Editing a nanobody against a LigA subunit domain protein

The target is the extradiol ring-cleavage dioxygenase LigAB LigA subunit domain-containing protein from Alphaproteobacteria.

Target sequence: MTDYWLNKLIFELQGPDGKDQWSNDRANVIARYPLLPEVKEALLQDDIGTLLPLMNPYLMRFFLLLLGHDDQQSIALLEKFQTDNDRERLNG

Starting nanobody, numbered sequentially rather than by an antibody scheme: DVQLQESGGGSVQAGGSLTLSCTASGLTDNEHWFGWYRQAPGKERELIATIDESGSDMYKDSVQGRFIITRDNTGDNTKSTVTLQMNRLKPEDTAVYYCNTPEDDDDDDTWGQGTRVTVSS

Every structure and binding outcome here is a computed prediction, and none is an experimental measurement.

1. The edits D107F and D109M, both in CDR3, are predicted to be advantageous. The binder's Asp107 only grazes the target's Arg61, whereas Phe107 makes a backbone hydrogen bond to it and packs against Arg61, Ser74, Ile75 and Leu78. Met109 reaches the target's Tyr58, where Asp109 has no lasting contact. Hydrophobic side chains probably suit this partly nonpolar surface better than carboxylates do. This variant becomes the reference, the best design so far.

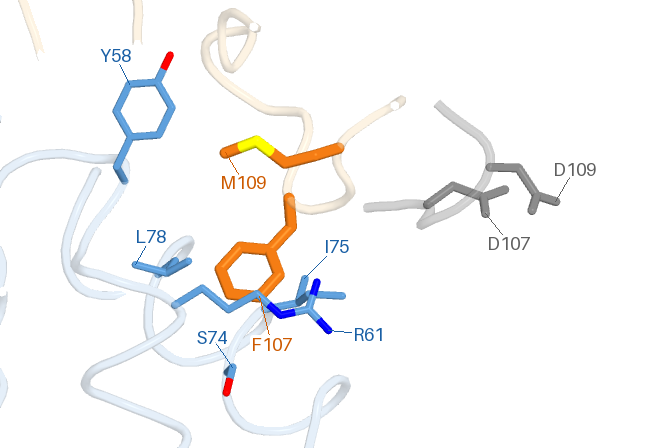
D107F and D109M near the target's Tyr58, Arg61, Ile75 and Leu78, with the old binder laid onto the new pose, old side chains gray, new ones orange and target residues blue. Dashes in these pictures mark polar contacts in a single prediction; some don't hold up in repeat predictions, and the text doesn't count them.

2. With W33L, D104L and F107V, the variant ranks far worse. No reliable pose emerges, so we can reason only from the old contacts. The binder's Trp33, in CDR1, lies against the target's Thr2, Asn56 and Pro57, while Asp104 has no stable partner. Replacing both Trp33 and Phe107 with smaller aliphatic residues may remove too much packing surface. The reference stays.

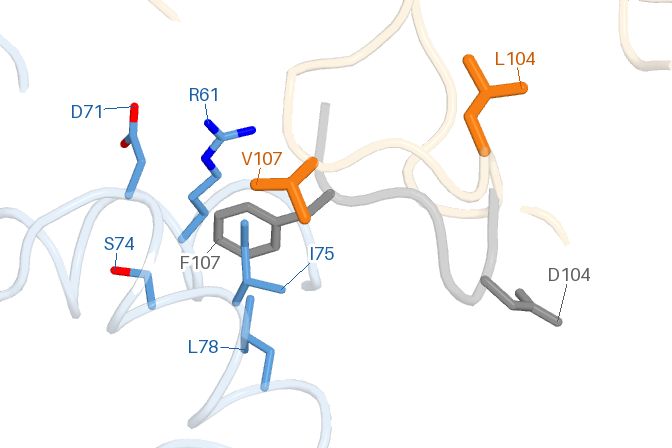
F107V and D104L, shown with the target's Arg61, Ser74, Ile75 and Leu78.

3. Combining W33Y, P102I and D106T improves predicted binding. The binder's Tyr33 gives up the target's Thr2, keeps Asn56 and Pro57, and adds Tyr58. In CDR3, Ile102 covers Pro57 and Tyr58 as the proline does, and Thr106 newly brushes Ile75 and Glu79. The binder's Asn100 also gains packing on the target's Tyr58, and Phe107 on Met60, although Leu47 loses the target's Leu59. A closer fit around the target's Pro57 and Tyr58 may explain the gain. All three edits enter the reference.

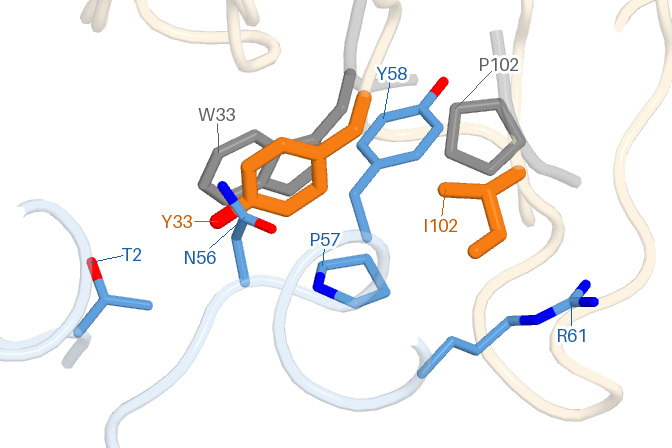
W33Y and P102I beside the target's Thr2, Asn56, Pro57 and Tyr58.

4. The CDR2 pair M58W and Y59F is predicted to be severely damaging, and yields no dependable pose. In the reference, the binder's Met58 rests on Tyr4, Asn7 and Phe11 of a target helix, and its Tyr59 makes a backbone hydrogen bond to Lys8. Tryptophan may be too bulky for that surface, but the loss of the tyrosine hydroxyl could matter too. Neither edit is kept.

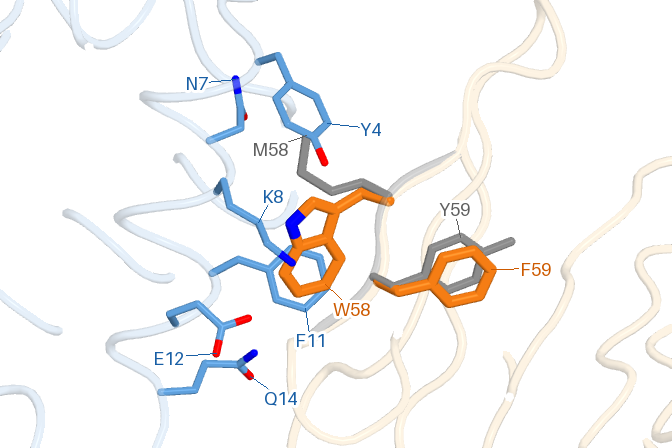
M58W and Y59F near the target's Tyr4, Asn7, Lys8 and Phe11, with the variant laid onto the earlier design's pose.

5. For F34M, M58L and D108K, the predicted effect is positive. The binder's Leu58 retains methionine's contacts with the target's Tyr4, Asn7 and Phe11, and adds Lys8. A compact, branched side chain plausibly sits well against this helix. In CDR1, Met34 skims the target's Tyr58 just as Phe34 does, and CDR3 position 108 has no persistent contact with either charge. The visible gain is at Leu58, but the credit cannot be separated. This variant is the new reference.

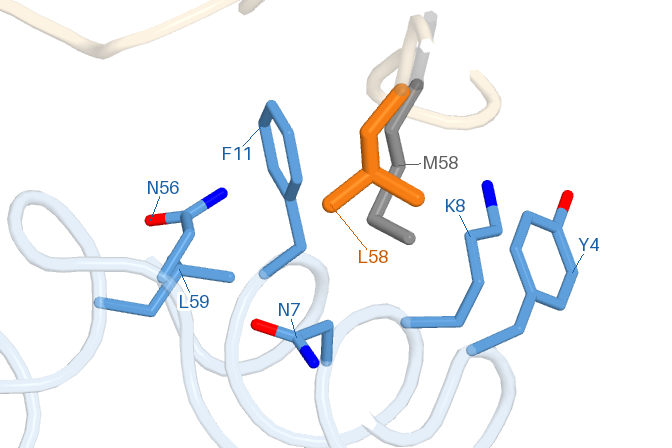
M58L among the target's Tyr4, Asn7, Lys8 and Phe11.

6. I102T together with D104V greatly reduces predicted binding. The binder's Thr102 still meets the target's Pro57 and Tyr58, but puts a smaller, more polar group against their rings, which may be a poorer match. Asp104 lightly touches the target's Pro57 and Gln82, and Val104 keeps only the former. Nearby, the binder's Phe107 stops packing on the target's Arg61. We keep the reference.

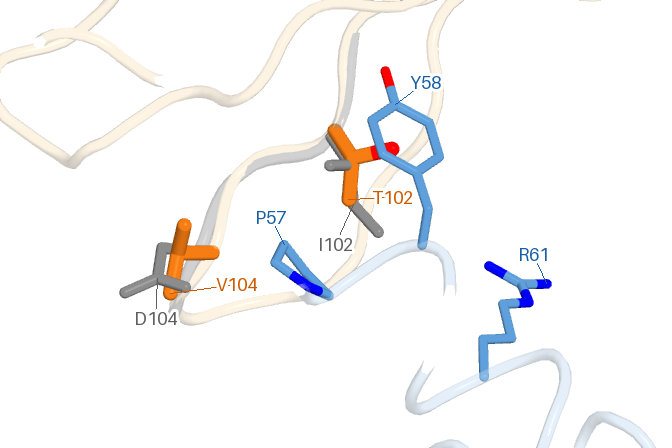
I102T and D104V with the target's Pro57, Tyr58 and Arg61.

7. The set I102L, F107Y and M109A is predicted to be very harmful. In the reference, the binder's Phe107 packs on the target's Pro57, Met60, Arg61, Leu78 and Gln82. Tyr107 hydrogen-bonds to Gln82 but loses both the packing and the backbone bond with Arg61. Ala109 lacks methionine's reach to Tyr58 and Arg61, while Leu102 keeps isoleucine's partners. The binder's framework Lys60 also slips off the target's Gln14. Releasing Arg61 from two positions is a plausible cause, and the edits are dropped.

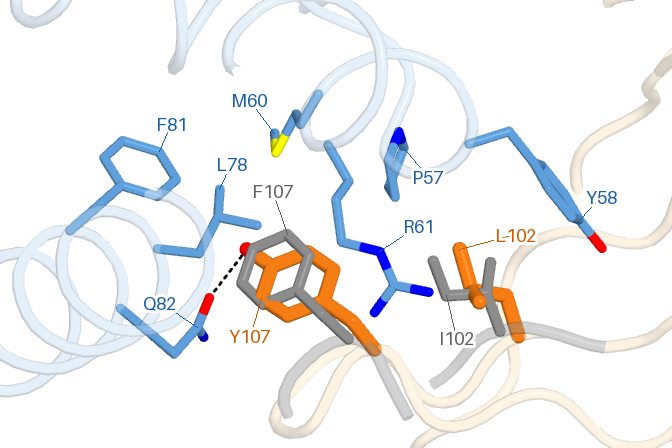
F107Y and I102L with the target's Pro57, Tyr58, Met60, Arg61, Leu78 and Gln82.

8. A variant carrying L58F and F107Y ranks worse. The binder's Phe58 touches the same target residues as leucine. Tyr107 holds on to the target's Arg61 this time and trades packing on Gln82 for a hydrogen bond, while the binder's Lys60 again loses its packing on Gln14. The contacts explain little, though the new polar bond is evidently not enough to carry the pair. The reference stands.

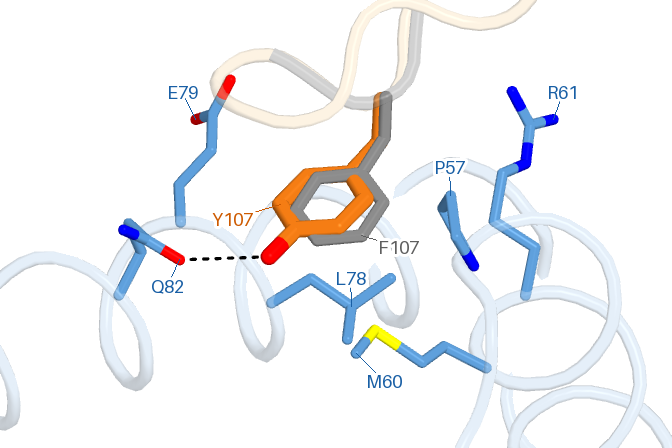
F107Y surrounded by the target's Pro57, Met60, Arg61, Leu78 and Gln82.

9. The predicted effect of Y33Q, Y59F and N100E is strongly negative. The binder's Gln33 keeps the target's Pro57 and Tyr58 and adds a backbone hydrogen bond to the latter, but loses Asn56. Phe59 preserves the backbone bond to the target's Lys8, and Glu100 preserves asparagine's hydrogen bonds and packing with Tyr58. Losing the ring at 33 may contribute, but such modest contact changes hardly account for so large a drop. Nothing is carried forward.

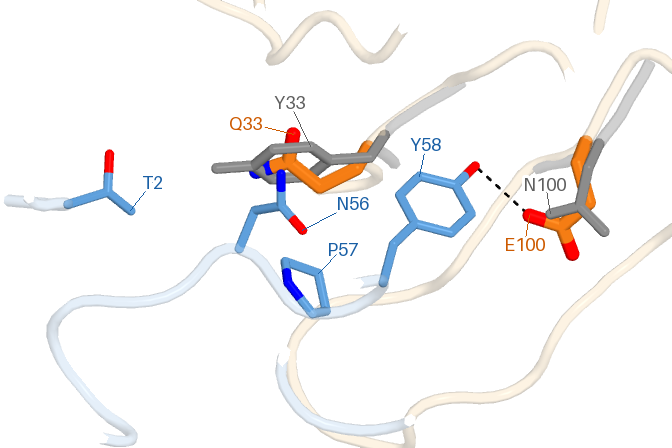
Y33Q and N100E next to the target's Asn56, Pro57 and Tyr58.

10. Y33P, M34I and Y59P leave predicted binding much reduced. The binder's Pro33 exchanges the target's Asn56 for Arg61, Ile34 still only skims Tyr58, and Pro59 keeps the backbone bond to Lys8. Elsewhere, the binder's Gly35 loses its backbone bond to the target's Tyr58, and Lys60 loses both its salt bridge with Glu12 and its packing on Gln14. The binder's Tyr37 gains a hydrogen bond to the target's Tyr58, and Leu47 gains packing on Gln14. Proline restricts the backbone, so this reshuffling may reflect strain. The reference is retained.

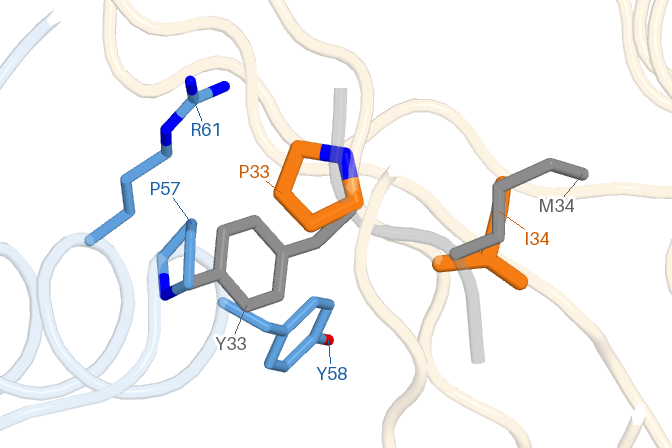
Y33P and M34I near the target's Pro57, Tyr58 and Arg61, with the old binder laid onto the new pose.

11. With Y33I, G35I and F107L, the design ranks far worse and has no trustworthy pose. As in variant 2, the binder loses its rings at both 33 and 107. It also gains a bulky side chain at 35, where glycine's backbone bonds to the target's Tyr58. Lost packing and crowding are both possible causes, and the reference remains.

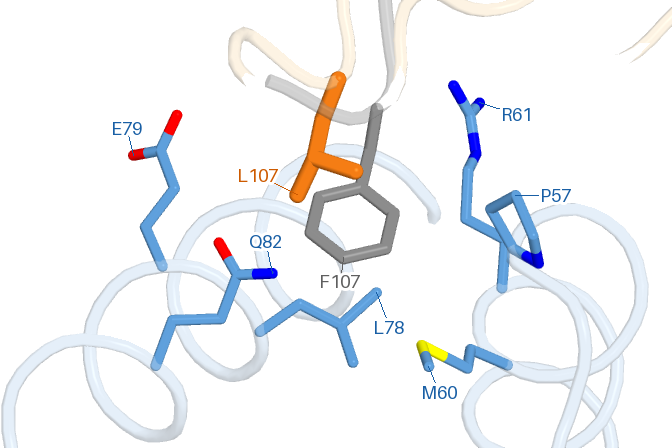
F107L near the target's Pro57, Met60, Arg61 and Leu78, with the variant laid onto the earlier design's pose.

12. The pair G35N and F107Y is predicted to be highly damaging. The binder's Asn35 loses glycine's bond to the target's Tyr58, Tyr33 and Thr50 stop packing on that ring, and Thr50 loses its hydrogen bond to Asn56. Tyr107 again bonds to the target's Gln82 but leaves Met60. New hydrogen bonds from the binder's Lys60 to the Gln14 backbone and from its Gln64 to Lys8 do not compensate. The pattern suggests that a side chain at 35 disturbs the seating of the target's Tyr58. Both edits are discarded.

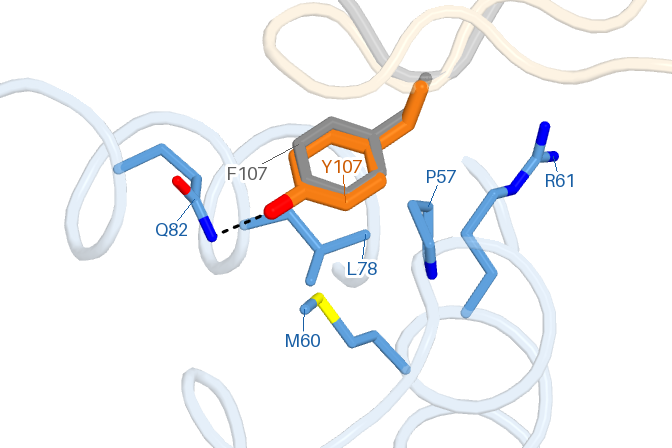
F107Y with the target's Pro57, Met60, Arg61, Leu78 and Gln82.

13. Predicted binding falls sharply with D104M and M109R. The binder's Met104 packs on the target's Pro57, which aspartate only grazes. Arg109, however, makes just glancing contact with Tyr58 and Arg61, where methionine packs on both. The binder's Phe107 also loses packing on Arg61, and Lys60 on Gln14. A positive charge beside the target's arginine may be unfavorable. We stay with the reference.

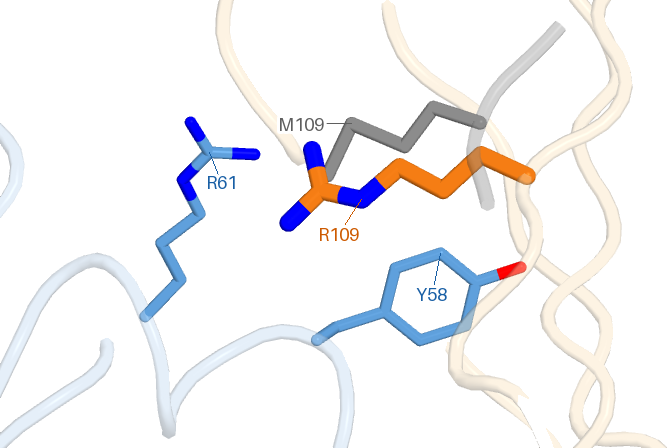
M109R beside the target's Tyr58 and Arg61.

14. Y33H and N100D are predicted to be tolerated, ranking about level with the reference. The binder's His33 packs on the target's Asn56, Pro57 and Tyr58 as tyrosine does, and Asp100 reproduces asparagine's bonds and packing with Tyr58. The binder's Asp105 gains a hydrogen bond to the target's Gln82. A ring for a ring, and aspartate for the similarly shaped asparagine, probably preserve the fit. With no clear gain, the reference is unchanged.

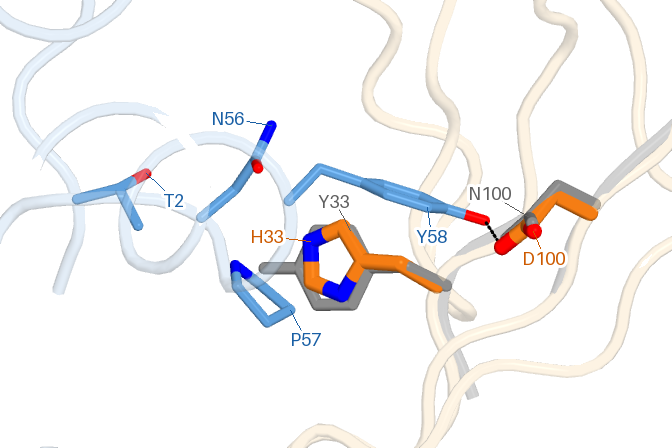
Y33H and N100D beside the target's Asn56, Pro57 and Tyr58.

15. The combination Y59F, N100S and D104E is predicted to be harmful. The binder's Phe59 keeps the backbone bond to the target's Lys8, and Ser100 keeps the bonds and packing with Tyr58. Glu104 brushes Gln82 but no longer Pro57, and the binder's Leu47 regains the target's Leu59. These contacts offer no clear reason for the decline. The edits are set aside.

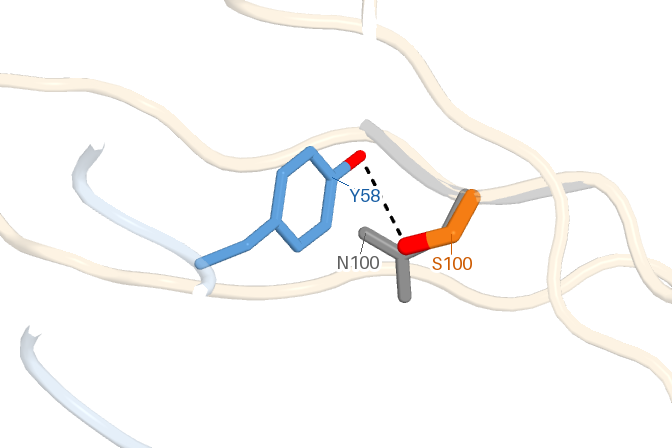
N100S next to the target's Tyr58.

16. Y59F, I102L and T106V have a strongly negative predicted effect. The binder's Phe59 and Leu102 keep their predecessors' partners, while Val106 loses threonine's faint contact with the target's Ile75 and Glu79. The binder's Phe107 loses both its backbone bond and its packing with Arg61, and Lys60 its packing on Gln14. Position 107 also lets go of Arg61 in variants 6 and 7, so isoleucine at 102 may help hold CDR3 in place, although no variant tests this alone. The reference holds.

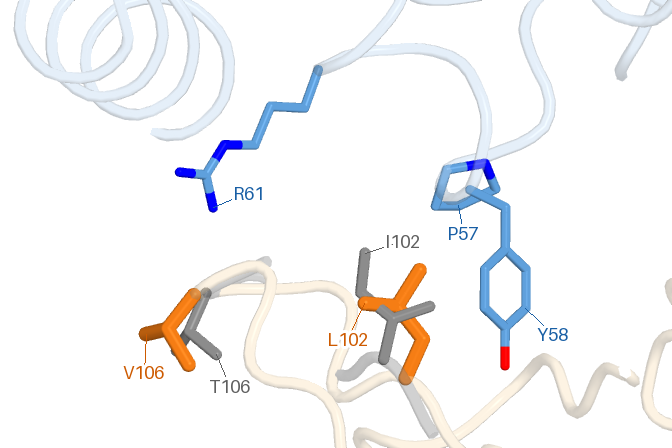
I102L and T106V with the target's Pro57, Tyr58 and Arg61.

17. The variant with G35V, T101V and D104E ranks far worse. The binder's Val35 packs on the target's Tyr58 in place of glycine's backbone bond, and Thr50 loses both its bond to Asn56 and its packing on Tyr58. In CDR3, Val101 grazes Tyr58 as threonine does, and Glu104 gains a backbone bond to the target's Gln82. The echo of variant 12 again suggests too little room for a side chain at 35. These edits are not adopted.

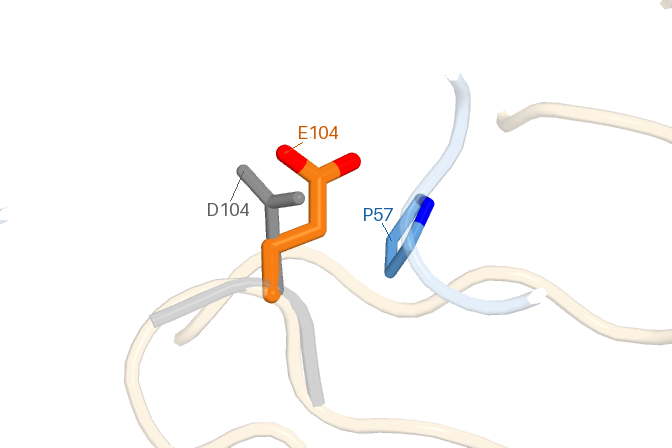
D104E shown with the target's Pro57.

The best design overall is variant 5, which carries W33Y, F34M, M58L, P102I, D106T, D107F, D108K and D109M. It ranks far better than the start, and its interface is predicted with confidence.

Final sequence: DVQLQESGGGSVQAGGSLTLSCTASGLTDNEHYMGWYRQAPGKERELIATIDESGSDLYKDSVQGRFIITRDNTGDNTKSTVTLQMNRLKPEDTAVYYCNTIEDDTFKMTWGQGTRVTVSS

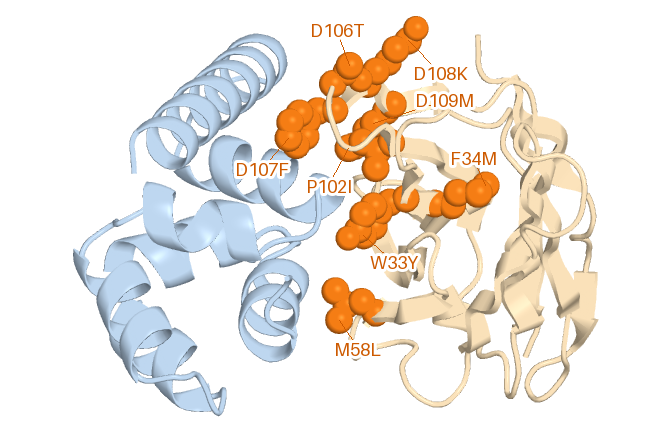
The whole final complex, with the target pale blue, the binder pale orange and the side chains that differ from the start as orange spheres.

What does this target want? The predictions favor a binder that encloses the target's Tyr58 and neighboring Pro57. That means an aromatic ring at binder position 33, glycine at 35, asparagine or perhaps aspartate at 100, and isoleucine at 102, supported by Tyr37, Leu47 and Thr50. Toward the target's Met60, Arg61 and Leu78, they favor phenylalanine at 107, with methionine at 109 bridging Tyr58 and Arg61. Along the target's Tyr4 to Gln14, they favor leucine at binder position 58, with Tyr59 retained and the binder's Lys60 and Asp61 forming salt bridges to Glu12 and Lys8, respectively.

The predictions disfavor side chains at binder position 35, non-aromatic residues at 33, large rings at 58, and alanine or arginine at 109. Every variant replacing the binder's Tyr59, Ile102, Asp104 or Phe107 also ranks worse, though always with other edits present, so these warnings remain inferences. Above all, the predictions favor preserving the packing around the target's Tyr58 and Arg61 over adding hydrogen bonds at the rim.